The target is a PilZ domain-containing protein from Halalkalibacter, or possibly one domain of it. Its binding site is mostly a face of beta strands, bordered by loops, and the binder is a nanobody of 113 residues.

Target sequence: MLKRYNRNESFRYEFGQPIKCDIYYEQITDGDRKIKSNAQTGAVINMSPKGLQIHLSTDFLEQNRVKEIECQVKLSSEDILTLNGQIVWRKAYLNGYLYGVFLGDENMEQVIIQELKKYSKSLLNQ

Starting nanobody: EVQLVESGGGVVQPGGSLRLSCVASRIIVSEYPMAWYRQTPGNQRDWLATIVDDGELYYADSVKGRFTVSRDNAKNTVYLQMNSLRPEDTALYYCRDFDYDYWGQGTLVTVSS

Predicted complex (target, then binder):
């Protein structure tokens, strides 16, 4: 019998209050050069080493057919965590939309874990 | 503990079809976004398709029109129907619950010319 093994209770952190974030995406200029968009403000609802759920009050990403984003979020007071991911779903959510973002960079997984541990520790020091 | 068991992989010729199954336990597949990914050795996992709990479907451009994600709630199973297979579709295929970081062992699909 082949036994499947998933890591249950993965390190997915549900924030007590959503964490403000800046969302960027790639734009292509007339010269086929790539530039970074202006920041769009959103909120991170939860985070794991492999994914984010973010909230936006408008459907901006869908309207611009954005498929990949950069999410910048401060979990501690001075550290900016920069996460690149792919939009893999969207659904209506009170006063806006939730987006599921897949974080495919395996090298970032331990960074995310350590930043979430620092964040959780910083709450105990308040 | 959540368990996800993928099956249905095998060897097919280019242009062929396969249907992959993902049987879930301890979660209800209709309550969460469920997705398919694939991975080749030395590369990161690529997202392919998602069926959202509200029934909406999302596809990566590389598979749109060829792959179809669906579910059977009575069997607690998510499917990936793969048509018009190409050698570059050769990979280990995984099912995933987006809200949890659960992955199975995967099911191998080989498309050989």
């Amino acid at each position: 019998m082949l036994k499947r093994y998933n890591r249950n209770e993965s390190f997915r952190y549900e924030f007590g209050q959503p964490i403000k974030c800046d969302i960027y995406y790639e734009q292509i200029t007339d010269g086929d050069r790539k530039i970074k968009s202006n920041a769009q403000t959103g909120a991170v609802i939860n985070m794991s080493p492999k994914g984010l759920q973010i909230h936006l009050s408008t459907d901006f990403l869908e309207q611009n057919r954005v498929k990949e984003i950069e999410c910048q979020v401060k979990l501690s007071s001075e550290d900016i965590l920069t996460l690149n991911g792919q939009i893999v779903w969207r659904k209506a959510y009170l006063n806006g939309y939730l987006y599921g973002v897949f974080l495919g960079d395996e090298n970032m997984e331990q960074v995310i874990i350590q930043e979430l541990k620092k964040y959780s520790k910083s709450l105990l020091n308040q | 503990e959540v368990q996800l068991v993928e099956s249905g992989g095998g060897v097919v010729q280019p242009g062929g079809s396969l249907r992959l199954s993902c049987v879930a336990s301890r979660i209800i597949v209709s309550e969460y976004p469920m997705a398919w990914y694939r991975q080749t050795p030395g590369n990161q996992r690529d997202w392919l398709a998602t069926i959202v709990d509200d029934g909406e479907l999302y596809y990566a451009d590389s598979v749109k029109g060829r792959f179809t994600v669906s579910r059977d709630n009575a069997k607690n199973t998510v499917y990936l129907q793969m048509n018009s297979l190409r050698p570059e579709d050769t990979a280990l295929y995984y099912c995933r619950d987006f809200d949890y970081d659960y992955w199975g062992q995967g099911t191998l699909v080989t498309v050989s010319s």

Residues are numbered sequentially along each chain, without an antibody scheme. All structures and outcomes here come from computation, and no affinity has been measured.

The target's strands present the nonpolar L52, V88, W89 and F102, with the basic R12, K50, R90 and K91 nearby. The nanobody meets them with its CDR loops and its framework, whose W47 lies against target Q86 and V88, and whose Y37 and W103 lie against target F102. Each variant is compared with the baseline, the best design so far, which is initially the starting nanobody.

The first variant is T50->M + F98->L. In CDR2, T50 hydrogen-bonds to the backbone of target V88 and rests against W89. In CDR3, F98 lies among target L52, Q53, V88, W89, G100 and V101, its backbone hydrogen-bonded to R12. When introduced into this binder, the pair is predicted to impair binding severely. No reliable placement emerges, so new contacts cannot be read. Losing both a hydroxyl and a broad aromatic ring is a plausible cause.

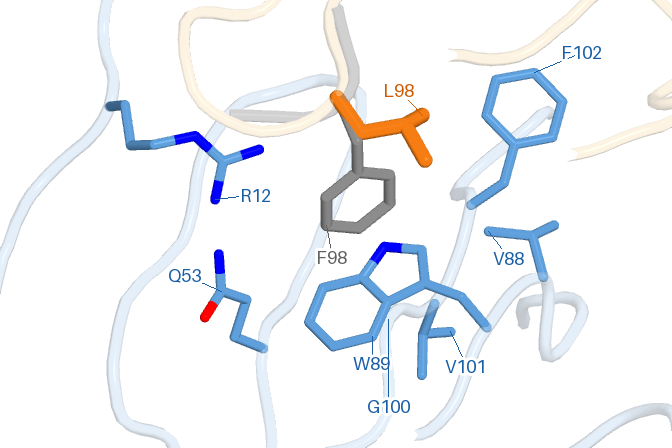
F98->L laid onto the earlier pose, with the old side chain gray, the new one orange, and target residues including R12, V88 and W89 blue. These views use one predicted model apiece and draw its polar contacts as dashes; only those that persist from model to model count as bonds in the text.

T50->D + Y58->W + D99->G alters T50 along with CDR2's Y58, which touches target W89 and bonds to the R90 backbone, and CDR3's D99, which hydrogen-bonds to target R12 and Q53. Following these substitutions, predicted binding is greatly reduced. The binding mode is uncertain. A carboxylate may be ill suited to lying beside a backbone carbonyl and an indole, though the other substitutions could also be responsible.

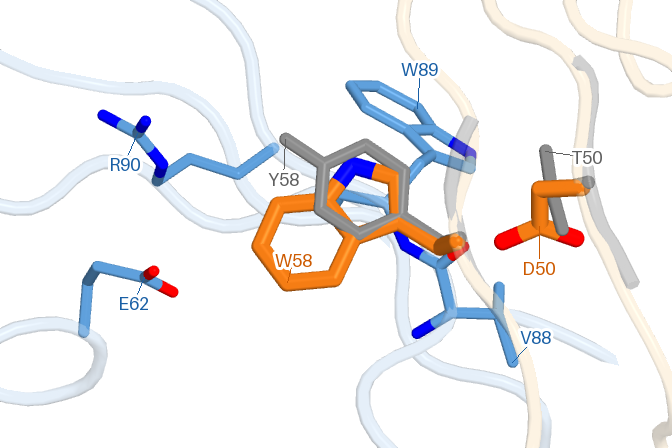
T50->D and Y58->W laid onto the earlier pose, near target V88, W89 and R90.

Y58->Q + F98->M changes two binder residues that flank target W89. The binder bearing them falls far short of the baseline in prediction and finds no settled position. Flexible chains probably cover this surface less well than flat rings.

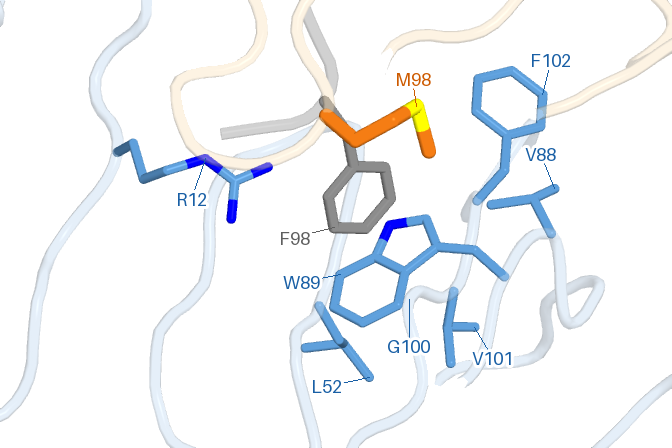
F98->M with target R12, L52, V88, W89 and F102.

D53->G + R96->N concerns charge: D53 in CDR2 forms a salt bridge with target K91, while R96 in CDR3 sits near the like-charged target R12. The pair is predicted to weaken binding. With no dependable model of the complex, one can only infer that any relief of repulsion fails to offset what is lost, including the salt bridge.

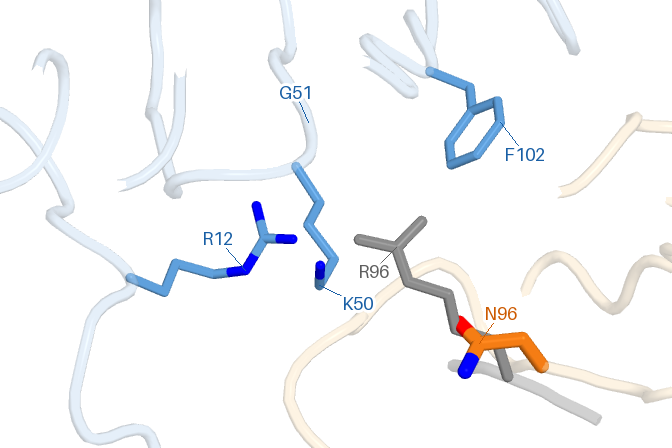
R96->N near target R12, K50, G51 and F102.

P33->A + D53->T + F98->M involves P33, a CDR1 residue resting on target W89, together with the K91 salt bridge and the CDR3 ring. If we introduce all three, we expect much looser binding. The nanobody's placement becomes doubtful, perhaps because packing and charge pairing are weakened together.

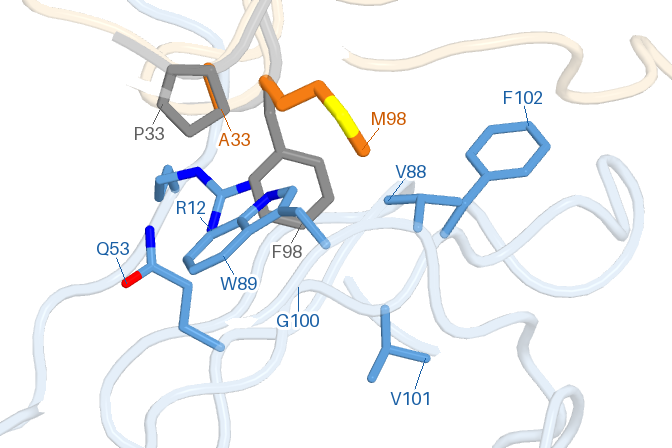
F98->M and P33->A laid onto the earlier pose, around target R12, V88 and W89.

T50->M + D53->Q changes the CDR2 partners of the target's V88 backbone and K91. Introduced together, they sharply impair modelled binding, and no clear pose results. Methionine cannot reproduce threonine's hydroxyl bond, nor glutamine a salt bridge, so the damage may arise even with the binder's F98 intact.

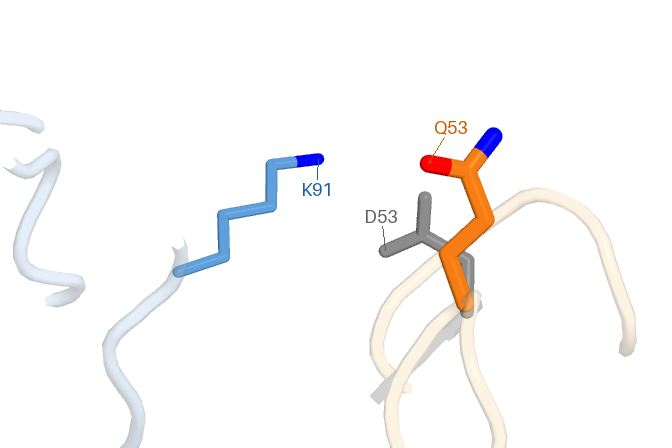
D53->Q laid onto the earlier pose beside target K91.

F98->E + D101->N pairs the ring on the strand face with a CDR3 aspartate that only grazes target S10 and K50. Following this change, computed binding is much reduced and the orientation is unresolved. Although target R12 is close, burying a carboxylate against largely nonpolar residues is likely to be costly.

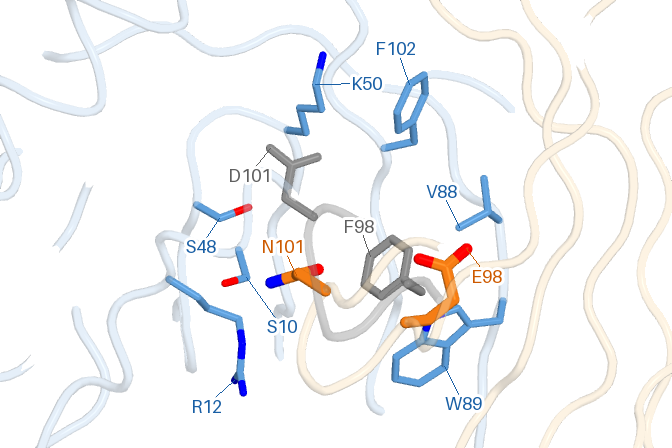
F98->E and D101->N with target R12, K50, V88 and W89.

P33->A + Y58->F + F98->L alters three binder side chains that contact target W89. This binder is predicted to underperform the baseline by a wide margin, with no trustworthy arrangement. Smaller residues at 33 and 98 may leave W89 poorly enclosed, and the effect at 58 cannot be separated.

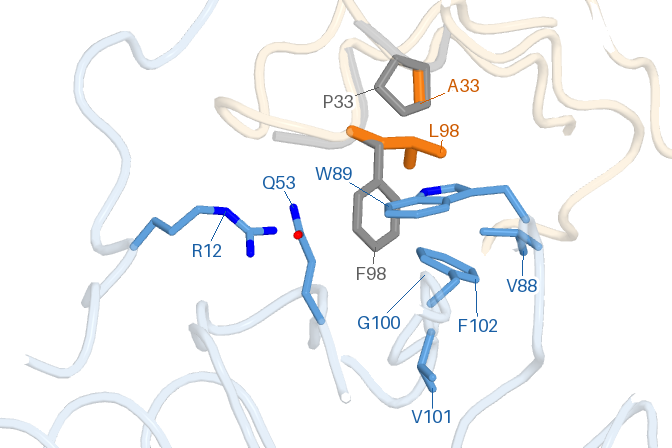
F98->L and P33->A laid onto the earlier pose, near target Q53, V88 and W89.

Y58->G + R96->K + Y102->M involves the binder's contacts with target W89 and R90, its charge near R12, and a CDR3 tyrosine that brushes target N8 and E9. The combination is expected to impair binding greatly, and the complex is poorly defined. A possible explanation is that glycine removes all side-chain packing at 58, while lysine retains the positive charge at 96.

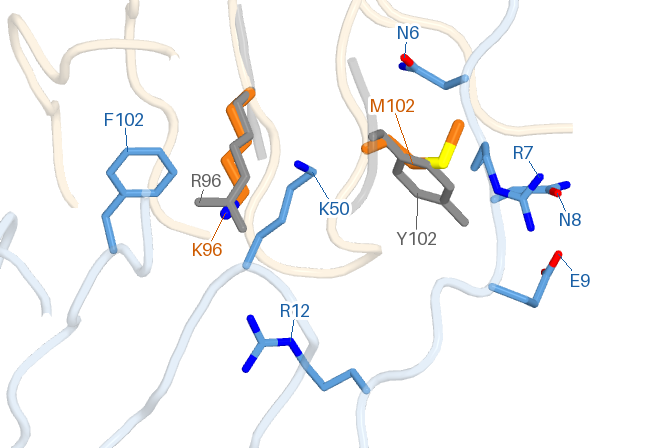
R96->K and Y102->M laid onto the earlier pose, near target N8, E9, R12 and K50.

Y58->F + Y100->L changes the ring beside target W89 and R90, and a CDR3 tyrosine in marginal contact with target S10 and R12. If we introduce these, the prediction is much tighter binding, and the variant becomes the baseline. F58 gives up the hydrogen bond but packs against both W89 and R90, while the backbone of L100 bonds to S10. Elsewhere, binder E56 gains a salt bridge with target R90, binder R96 settles against target K50, and binder D99 loses its bond to target Q53. Both loops may be better seated, but neither substitution can take sole credit.

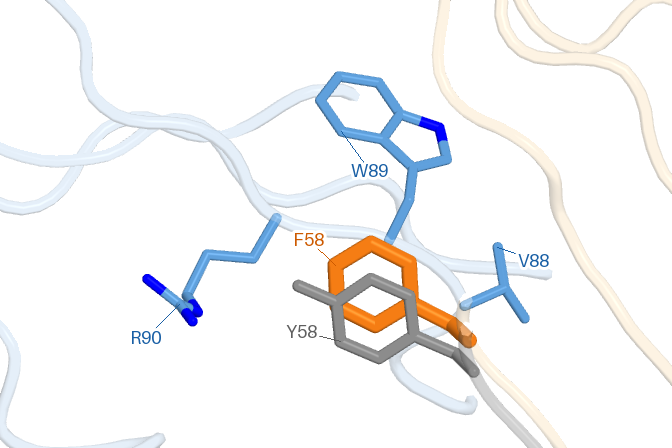
Y58->F with target V88, W89 and R90.

R96->H + F98->W comes next. In the new baseline, R96 touches target K50 and bonds to its backbone, still close to R12, and F98 covers the strand face. When introduced, the pair improves predicted binding and is carried forward. H96 makes no persistent contact. W98 keeps the backbone bond to target R12, trades packing on V88 for R12, G51 and Q53, and hydrogen-bonds to Q53. Binder V52 also regains contact with target K91, although binder D99 now approaches the like-charged target E14. The indole's larger surface and NH donor probably suit this partly polar patch, and a mostly neutral histidine may ease repulsion.

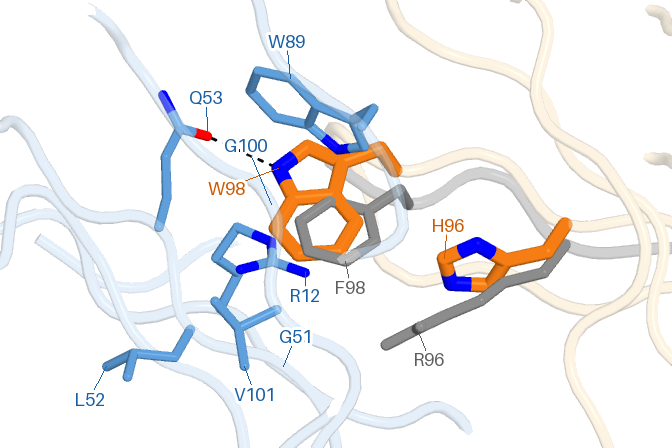
F98->W and R96->H with target R12, L52, Q53 and W89.

I28->L + Y32->N + D54->N changes two CDR1 residues with no lasting target contact and a CDR2 residue at the fringe of target K91. Following these substitutions, predicted binding is enhanced, and all three join the baseline. Their contacts are essentially unchanged and do not explain the gain. Binder D99 is no longer close to target E14, which may contribute.

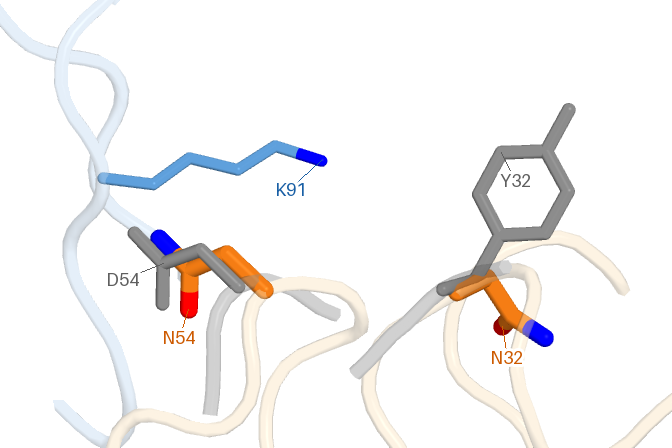
D54->N and Y32->N, with target K91.

P33->L + Y102->F alters the proline on target W89 and a tyrosine that skims target N8. The binder bearing them underperforms the baseline in prediction. L33 still meets W89, and F102 of the binder reaches target Y5. Binder Q39 bonds to target E106 and binder W98 touches target V88, but binder V52 loses its packing on W89. Leucine may displace this neighbor, at a cost that the added contacts do not repay.

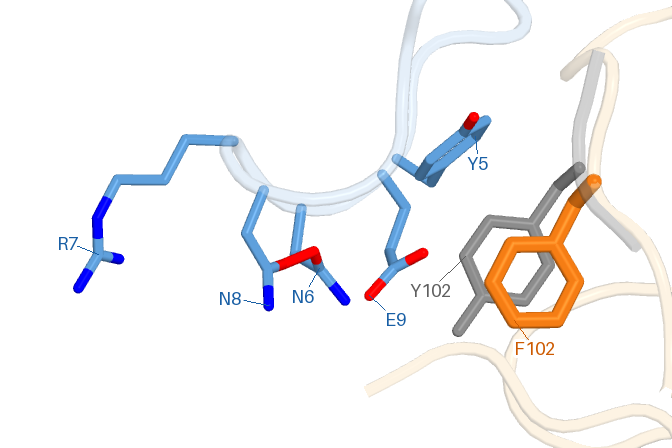
Y102->F beside target residues Y5 through E9.

T50->L + D101->E changes the threonine at target V88 and W89, and an aspartate that by now lies against target R12 and hydrogen-bonds to S48. The pair is predicted to weaken binding drastically, leaving no credible pose. Every replacement tried at binder position 50 lacks the hydroxyl and is part of a much poorer variant, which suggests that its bond matters. The longer glutamate may also overshoot S48.

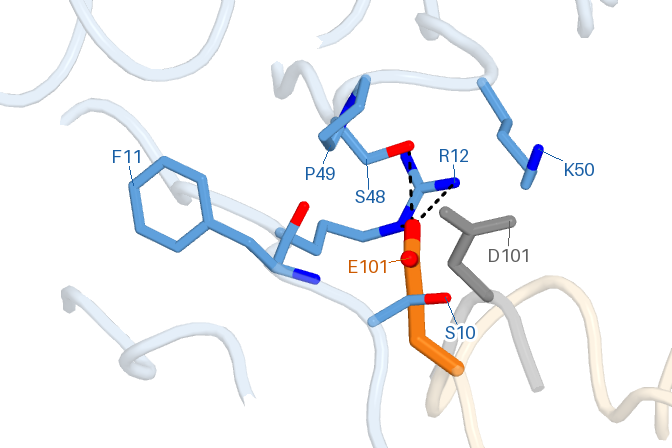
D101->E with target S10, R12, S48 and K50.

P33->L + L100->S combines the W89 contact in CDR1 with the leucine whose backbone bonds to target S10. If we introduce both, we see looser binding in the model. S100 retains only slight contact with S10, and binder V52 again leaves target W89, although binder D101 gains a salt bridge with target R12. The same loss at V52 in both L33 variants points to the leucine. The side chain at 100 may also help position its backbone.

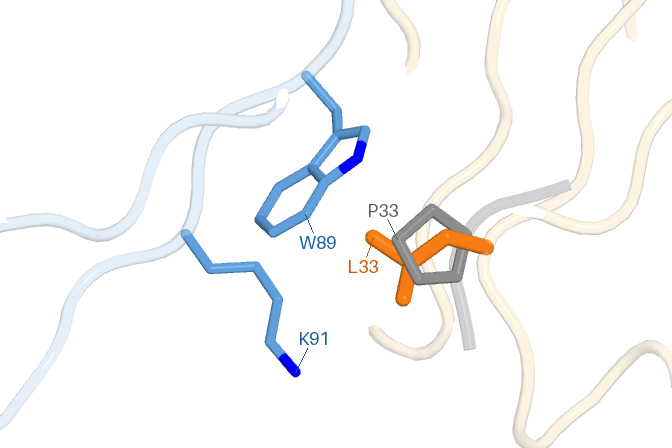
P33->L with target W89 and K91.

P33->A + V52->F changes the proline and a CDR2 valine that packs against target W89 and K91. When introduced into this binder, they severely impair predicted binding, and the placement is uncertain. Shrinking one neighbor apparently fails to make room for enlarging the other, or the loop may need proline's rigidity.

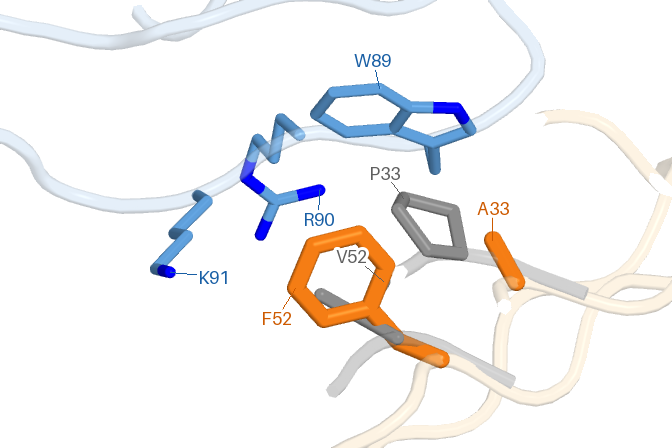
V52->F and P33->A with target W89, R90 and K91.

The best design overall carries I28->L + Y32->N + D54->N + Y58->F + R96->H + F98->W + Y100->L. It has a confidently modelled interface and is predicted to bind far better than the starting nanobody.

Final nanobody: EVQLVESGGGVVQPGGSLRLSCVASRILVSENPMAWYRQTPGNQRDWLATIVDNGELFYADSVKGRFTVSRDNAKNTVYLQMNSLRPEDTALYYCHDWDLDYWGQGTLVTVSS

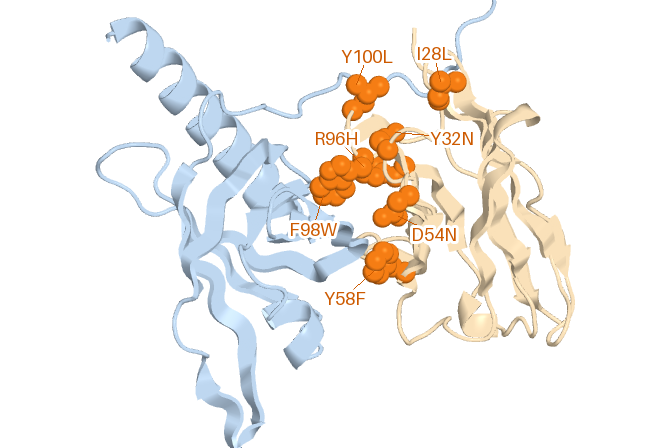
The final complex, with the target pale blue, the binder pale orange, and side chains that differ from the start as orange spheres.

The predictions favor a binder that closely surrounds target W89, though no substitution was tested alone. Binder position 98 calls for a large aromatic, preferably tryptophan, which also reaches target Q53. Position 58 suits phenylalanine, and the compact P33, T50 and V52 complete the enclosure, with T50 bonding to the target's V88 backbone. Around this core, binder D53 and D61 pair with target K91 and K67, binder L100 and D101 hydrogen-bond to target S10 and S48, and histidine suits position 96 near the basic R12 and K50. Framework Y37, W47 and W103, never varied, cover target V88 and F102.

The predictions disfavor aliphatic or acidic residues at binder position 98, loss of the hydroxyl at 50 or the charge at 53, replacement of P33, and extra bulk at 52. New contacts at the rim do not appear to compensate for disturbed packing around target W89.